Interviewer: The target is a bacterial polymerase nucleotidyl transferase domain-containing protein, with this sequence: MTGQIDMTPQERAIVLRILNEIVPDREVRAFGSRVTGKAKPFSDLDLAIMGDAPLSLGTRARLEEAFSESQLPWKVDVIDWLKIDTDFQNIIRKNWIILEL

The starting nanobody, numbered sequentially like the target, is: QVQLVESGGGSVQAGGSLRLSCAASGYTSSFRIFGWFRQAPGKEREGVAALIVGLGEAYYADSVKGRFTVSLDNAKNTVYLQMNSLKPEDTALYYCAAADSYPSSLSASSEYDYWGQGTQVTVSA

Here is the predicted structure of the unmutated complex.
Amino acid sequence: MTGQIDMTPQERAIVLRILNEIVPDREVRAFGSRVTGKAKPFSDLDLAIMGDAPLSLGTRARLEEAFSESQLPWKVDVIDWLKIDTDFQNIIRKNWIILEL
Amino acid sequence: QVQLVESGGGSVQAGGSLRLSCAASGYTSSFRIFGWFRQAPGKEREGVAALIVGLGEAYYADSVKGRFTVSLDNAKNTVYLQMNSLKPEDTALYYCAAADSYPSSLSASSEYDYWGQGTQVTVSA
Repeated sequence: MTGQIDMTPQERAIVLRILNEIVPDREVRAFGSRVTGKAKPFSDLDLAIMGDAPLSLGTRARLEEAFSESQLPWKVDVIDWLKIDTDFQNIIRKNWIILEL
Repeated sequence: QVQLVESGGGSVQAGGSLRLSCAASGYTSSFRIFGWFRQAPGKEREGVAALIVGLGEAYYADSVKGRFTVSLDNAKNTVYLQMNSLKPEDTALYYCAAADSYPSSLSASSEYDYWGQGTQVTVSA
């Protein structure tokens, strides 16, 4: 466990496998209730995909499909950091954790 | 079917306070964000405040920062907008909105999926 993200080691392994397969060259940050300690059992995991260029439509679709078809007990909500505005970025960076791949 | 119902609008003198409520019903478990918008006569609808579900963090437009506070009562599926130190410029039709996914802009009305019918706030000098 990354110590501050509310997920089991088995859940973490699934998330990391998908990220390493599809976006191995991207830094990923977790945010939301599973980082702030406010998660319910089925709360989403919120991920921001970092980088110096937006995700291609194809890459984003592959991520969404892989998480949707996974055995995770909750949804994974993926955002493209470069496609959100500064106000949203400022909120997210207050409480995020680098998800080590 | 998602429904958002605003209440709490009314008339108040400048410097006064009002609290708007937005009760959400239907399939609300997927909501990522609640937003408050307003539209004054002859102006475009503008984002006023937003609450990001799960983070407990809020966005406020510069014109209302420090005066307005958004909050959520998860047990009642109700989001609130506390409006203090009201000014005549705050006069508008106020809308509650929500989205199932994170928008690229918290203030961009086109990226919200669900809307209430609005409640009028009138602030007299």

Designer: All structures and binding effects here are computed predictions, not measurements.

Interviewer: What happens with G54S and G56T, in the binder's CDR2?

Designer: Gly54 only grazes the target's Gly32, Ser33, Thr36 and Lys38, and Gly56 has no lasting contact. The modelled interaction gets much weaker, and no reliable pose emerges. The loop may need glycine's small size or backbone freedom, though neither mutation can be blamed alone.

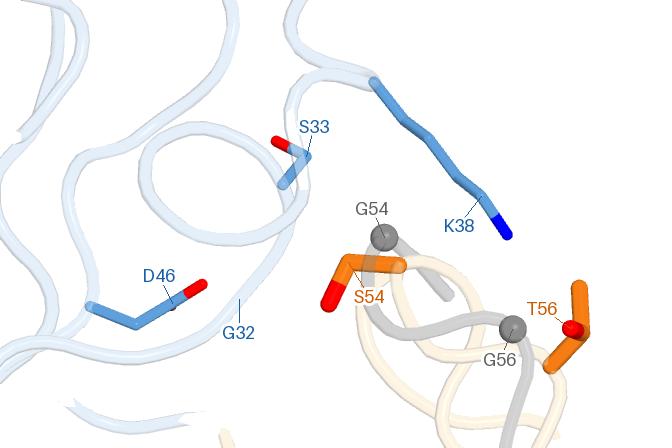
G54S and G56T near the target's Gly32, Ser33 and Lys38, with old side chains gray, new ones orange and target residues blue. Dashes in these pictures mark polar contacts in a single prediction; the description keeps to bonds found in a majority of the models.

Interviewer: And Y102K, in CDR3?

Designer: Tyr102 lies against the target's Phe31, Asp46, Asp77, Ile79 and Phe88, and hydrogen-bonds to Asp46. Lysine weakens the modelled interaction and leaves the pose uncertain. Despite the nearby aspartates, this patch probably needs hydrophobic bulk more than positive charge.

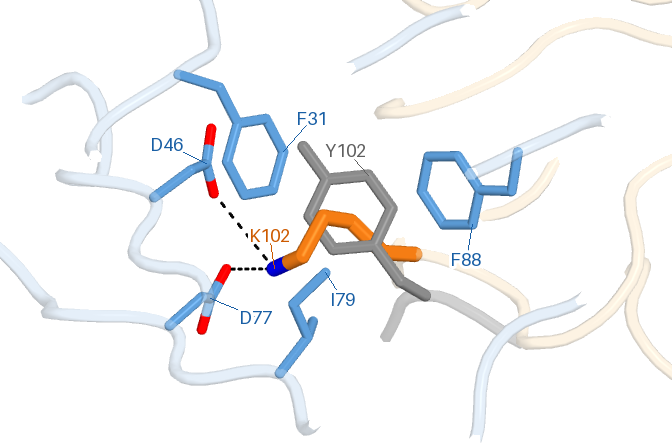
Y102K with the target's Phe31, Asp46, Asp77, Ile79 and Phe88.

Interviewer: What about R32K in CDR1 together with L55N in CDR2?

Designer: Arg32 forms salt bridges with the target's Asp44 and Asp77, while Leu55 rests on its Phe31 and Gly32. The modelled interaction stays about level. Lys32 adds a bridge to Asp46, but Asn55 loses Phe31, so a gain and a loss may cancel. Neither mutation is kept.

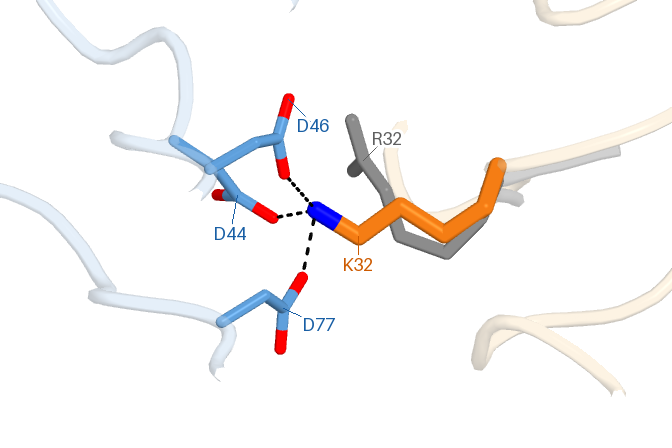
R32K beside the target's Asp44, Asp46 and Asp77.

Interviewer: How does L106G, in CDR3, fare?

Designer: Leu106 sits against Phe88 on a target helix. With glycine, the modelled interaction gets weaker. Gly106 hardly reaches the ring, and the binder's Ser105 loses its hydrogen bond to the target's Asp85. A hydrophobic side chain here probably both covers Phe88 and steadies the loop.

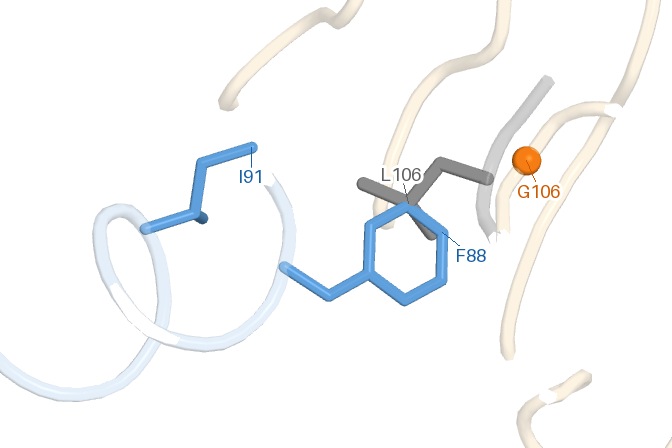
L106G near the target's Phe88 and Ile91.

Interviewer: Suppose I52E is combined with S104T?

Designer: Ile52, in CDR2, contacts the target's Phe88 and Ile91. Ser104, in CDR3, makes a backbone-to-backbone hydrogen bond with its Asp85. The modelled interaction is far weaker, with no dependable pose. Burying a carboxylate against hydrophobic residues is the likelier cause, but threonine's share is unknown.

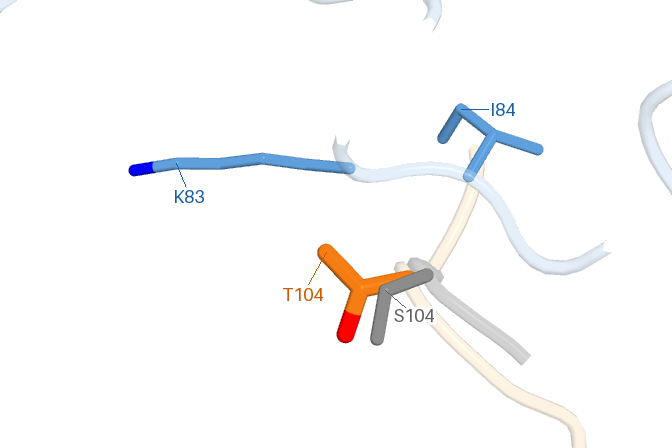
S104T near the target's Lys83 and Ile84.

Interviewer: What does R32K do alone?

Designer: The parent sequence still has Arg32 bridging the target's Asp44 and Asp77. This time the modelled interaction gets stronger, and the variant becomes the parent sequence. Lys32 reaches both aspartates and Asp46 too, so its compact charged tip seems to fit the cluster better. That also suggests L55N offset the benefit earlier.

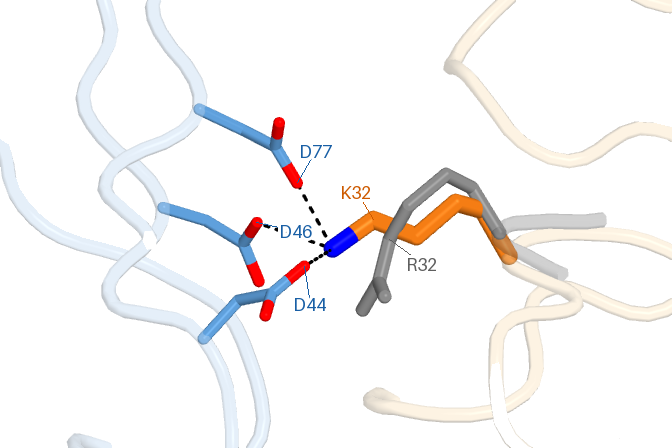
R32K among the target's Asp44, Asp46 and Asp77.

Interviewer: What about I52R with E57I, both in CDR2?

Designer: Ile52 lies on the target's Phe88 and Ile91, and Glu57 touches Ile91 and forms a salt bridge with Lys94. The pair greatly weakens the modelled interaction, leaving no trustworthy pose. It puts a charge at a hydrophobic site and removes Lys94's partner, and either could be responsible.

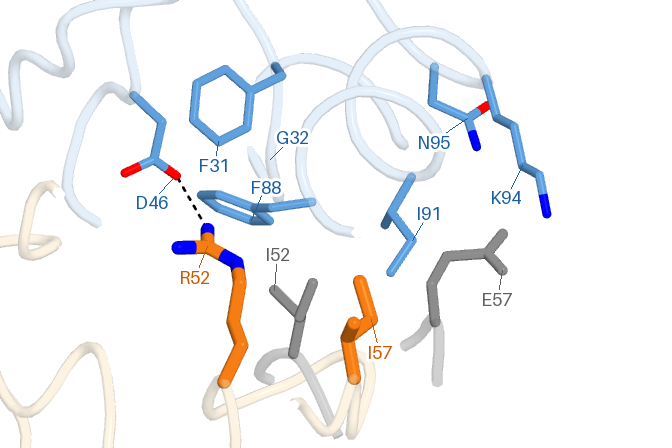
I52R and E57I with target residues including Phe88, Ile91 and Lys94.

Interviewer: How does Y102L compare with the parent sequence?

Designer: Tyr102 now touches the target's Phe31, Ile79 and Phe88, along with its hydrogen-bond partner Asp46. The modelled interaction hardly changes, so tyrosine stays. Leucine gives up Asp46 but keeps the three hydrophobic contacts, which suggests that they matter more than the hydroxyl does.

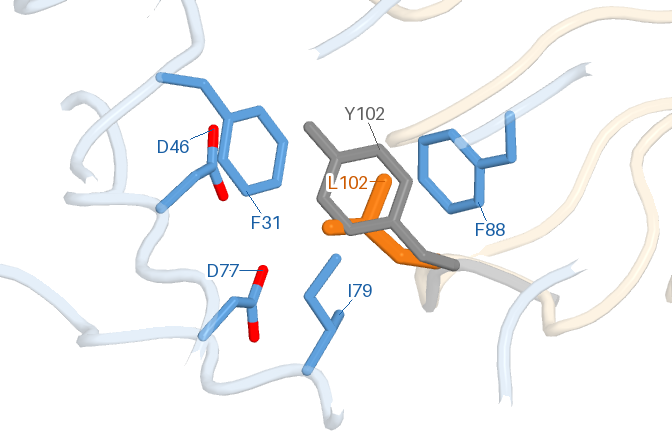
Y102L with the target's Phe31, Asp46, Ile79 and Phe88.

Interviewer: And S104G plus S105R?

Designer: Both binder serines hydrogen-bond to the target's Asp85, Ser104 through its backbone. The modelled interaction holds about steady, and the pair is not kept. Gly104 preserves the backbone bond, which needs no side chain. Arg105 touches Asp85 without hydrogen-bonding, while a new backbone bond from the binder's Leu106 to Asp85 may compensate.

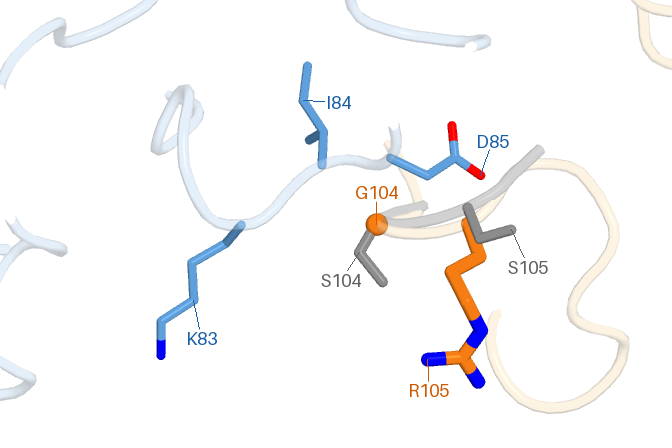
S104G and S105R beside the target's Lys83, Ile84 and Asp85.

Interviewer: What comes of Y102F with P103G?

Designer: Tyr102 has its hydrophobic contacts and its bond to the target's Asp46, whereas Pro103 just brushes the target's Ile84 and Phe88. Together the mutations strengthen the modelled interaction, and both enter the parent sequence. Phe102 loses the hydrogen bond, keeps the packing and adds Asp77. Gly103 remains peripheral, but the binder's Gly54 gains a backbone bond to the target's Thr36. A looser loop may seat the ring better, though this variant cannot divide the credit.

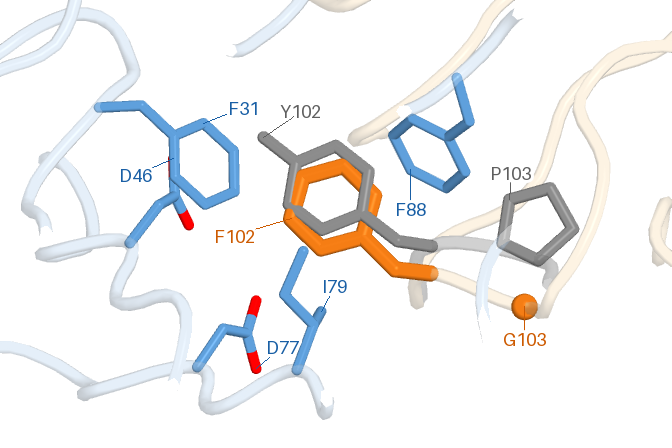
Y102F and P103G near the target's Phe31, Asp46, Asp77, Ile79 and Phe88.

Interviewer: What if the binder then takes F102S?

Designer: Phe102 spans the target's Phe31, Asp46, Asp77, Ile79 and Phe88. The modelled interaction becomes much weaker, and the binder has no convincing pose. Small, polar serine presumably leaves bare the patch that tyrosine, leucine and phenylalanine all cover.

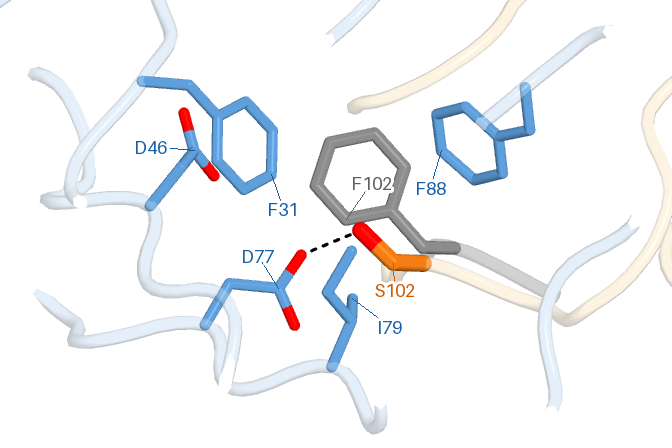
F102S with the target's Phe31, Ile79 and Phe88.

Interviewer: What about S29D, in CDR1?

Designer: Ser29 has no consistent contact with the target. The modelled interaction is essentially unchanged, and serine stays. Aspartate finds no steady partner either, so the position probably lies outside the working interface.

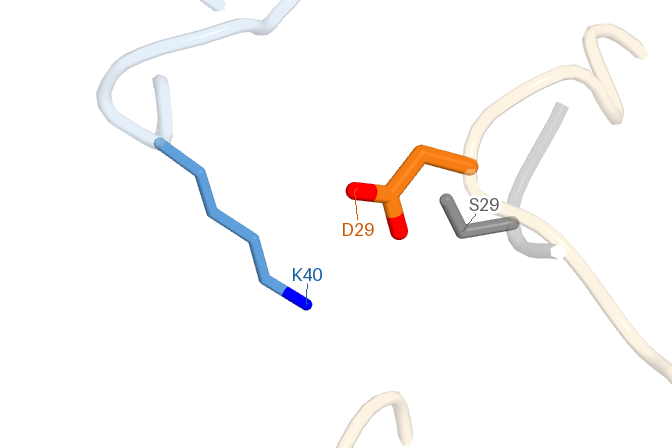
S29D and the target's Lys40.

Interviewer: How does G54Y play out?

Designer: Gly54 hydrogen-bonds through its backbone to the target's Thr36. Tyrosine makes the modelled interaction weaker. It lies against the target's Phe31, Gly32, Ser33 and Thr36, but the backbone bond disappears and the binder's Phe102 stops packing against Asp77 and Ile79. The added bulk seems to shift the binder at the expense of more useful contacts.

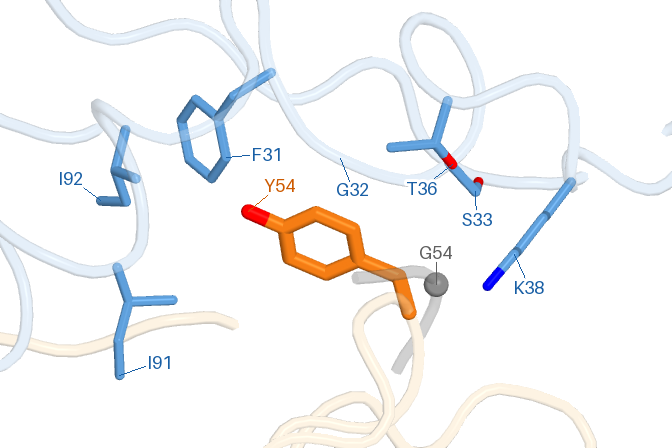
G54Y with target residues including Phe31, Gly32, Ser33 and Thr36.

Interviewer: And I52L?

Designer: In this parent sequence, Ile52 rests on the target's Phe88. The modelled interaction comes out about the same, so isoleucine remains. Leucine reaches Ile91 as well, while the binder's Phe102 loses Asp77 and Ile79. Either aliphatic residue appears adequate here, unlike the charged ones in the earlier paired mutations.

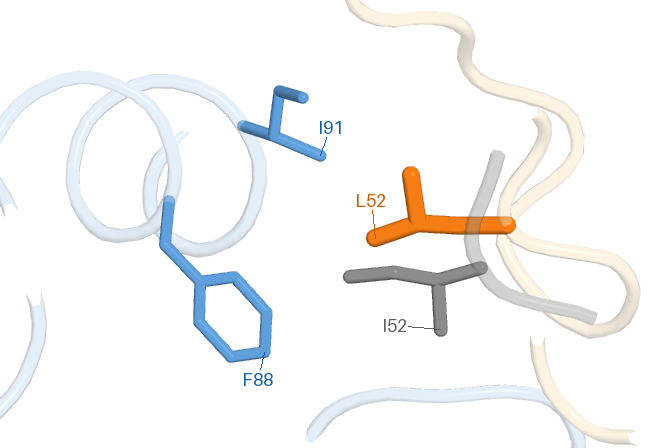
I52L beside the target's Phe88 and Ile91.

Interviewer: What happens with S104Y?

Designer: Ser104 contributes its backbone bond to the target's Asp85. There is no real change in the modelled interaction, and the mutation is dropped. Tyrosine keeps that bond and adds contacts with the target's Lys83 and Ile84, to no evident benefit. As glycine suggested, the backbone probably does the work here.

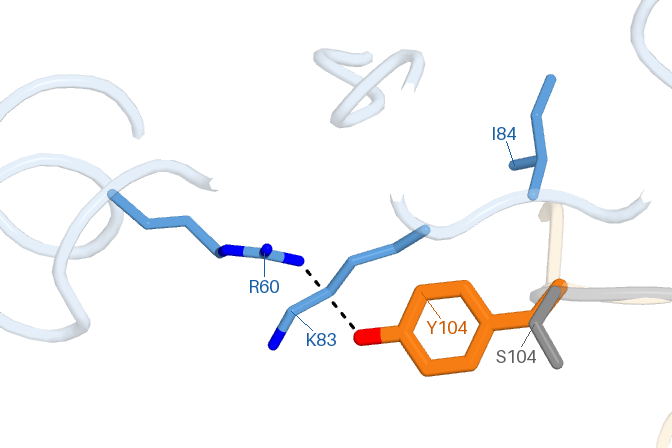
S104Y near the target's Arg60, Lys83 and Ile84.

Interviewer: What about V53P, in CDR2?

Designer: Val53 makes no sustained contact with the target. The modelled interaction gets stronger, and proline joins the parent sequence. The contacts don't explain it, since Pro53 has no steady partner and the binder's Leu55 even loses the target's Gly32. Proline may hold the loop in a favorable shape.

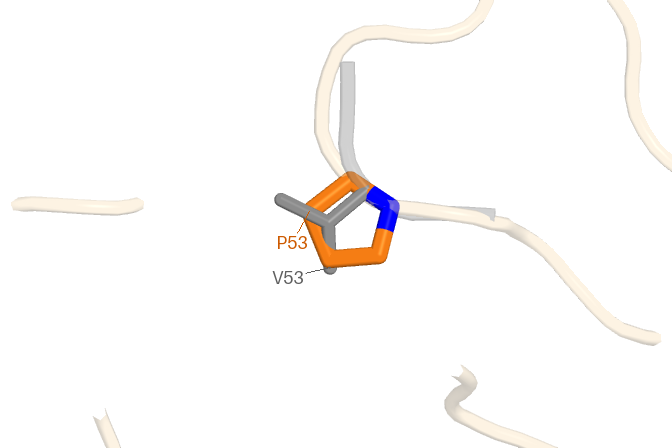
V53P, with no target residue close enough to be drawn.

Interviewer: What does F102Y do in this setting?

Designer: Phe102 contacts the target's Phe31, Asp46, Asp77, Ile79 and Phe88. Restoring the hydroxyl weakens the modelled interaction. Tyr102 regains the hydrogen bond to Asp46 but loses Asp77, and perhaps that bond doesn't repay the cost of burying a polar group. This isolates a preference for phenylalanine, at least alongside the binder's Pro53 and Gly103.

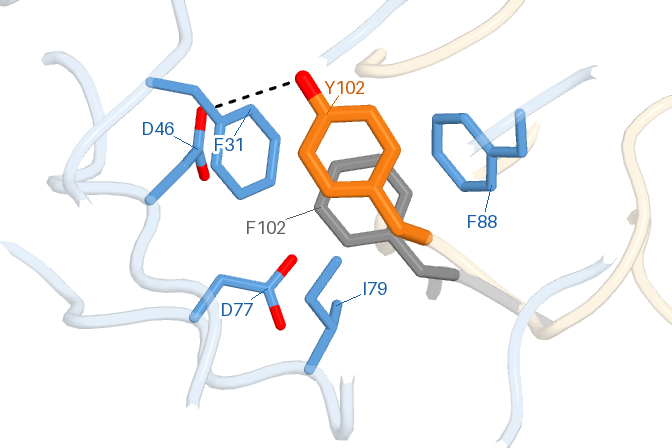
F102Y with the target's Phe31, Asp46, Asp77, Ile79 and Phe88.

Interviewer: And L106V?

Designer: Leu106 leans on the target's Phe88. With valine the modelled interaction grows stronger, so it is carried forward. Val106 touches the same ring, and the contacts alone don't account for the gain. A shorter, branched side chain may fit more snugly while still providing the cover that glycine lacks.

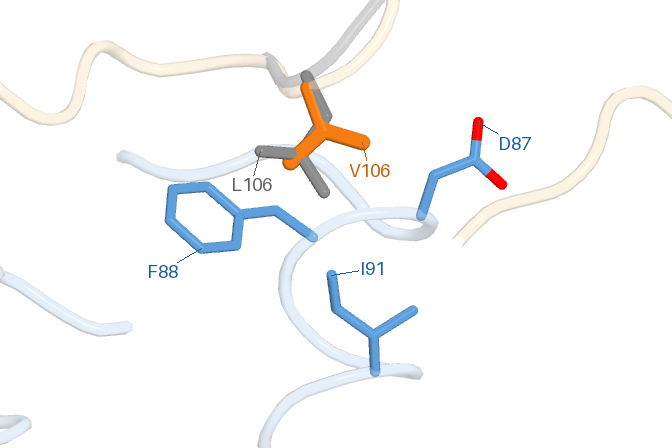
L106V near the target's Asp87, Phe88 and Ile91.

Interviewer: What about S105K?

Designer: Ser105 hydrogen-bonds to the target's Asp85. The modelled interaction gets much weaker, and serine stays. Lysine touches Asp85 but forms neither a hydrogen bond nor a salt bridge. Losing the bond may be only part of the reason, because arginine also lost it and was tolerated. That variant, however, had Gly104, a different parent sequence and an extra backbone bond to Asp85.

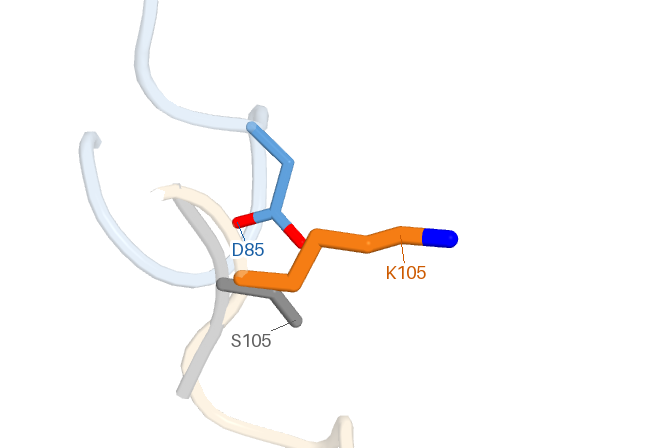
S105K beside the target's Asp85.

Interviewer: Which design comes out best overall?

Designer: It carries R32K, V53P, Y102F, P103G and L106V. Its modelled interaction is far stronger than the starting design's, and its interface is predicted with confidence. The sequence is: QVQLVESGGGSVQAGGSLRLSCAASGYTSSFKIFGWFRQAPGKEREGVAALIPGLGEAYYADSVKGRFTVSLDNAKNTVYLQMNSLKPEDTALYYCAAADSFGSSVSASSEYDYWGQGTQVTVSA

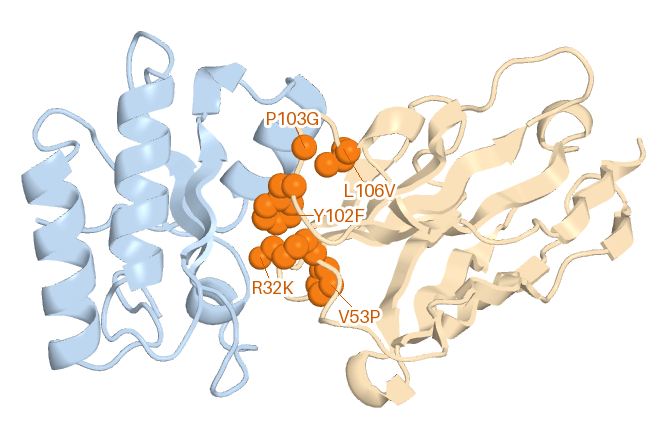
The whole final complex, with the target pale blue, the binder pale orange and side chains that differ from the start as orange spheres.

Interviewer: What does this target want from a binder?

Designer: The predictions favor hydrophobic cover for the target's Phe31, Ile79 and Phe88, with a positive charge alongside. On the binder, that means phenylalanine at 102, valine at 106, isoleucine or leucine at 52, and lysine at 32 to bridge the target's Asp44, Asp46 and Asp77.

In CDR2 they favor proline at 53 and glycine at 54, whose backbone bonds to the target's Thr36. The best design also keeps Leu55 against the target's Phe31, Ile91 and Ile92, Glu57 against Ile91 and Lys94, and Tyr59 against Asp87, though none of these three is tested alone. In CDR3, Ser105 and the backbone at 104 hold the target's Asp85, and the side chain at 104 can vary.

The predictions disfavor serine or lysine at binder position 102, bulk at 54, glycine at 106 and lysine at 105. Charge at 52 also looks risky, although that evidence comes only from paired mutations.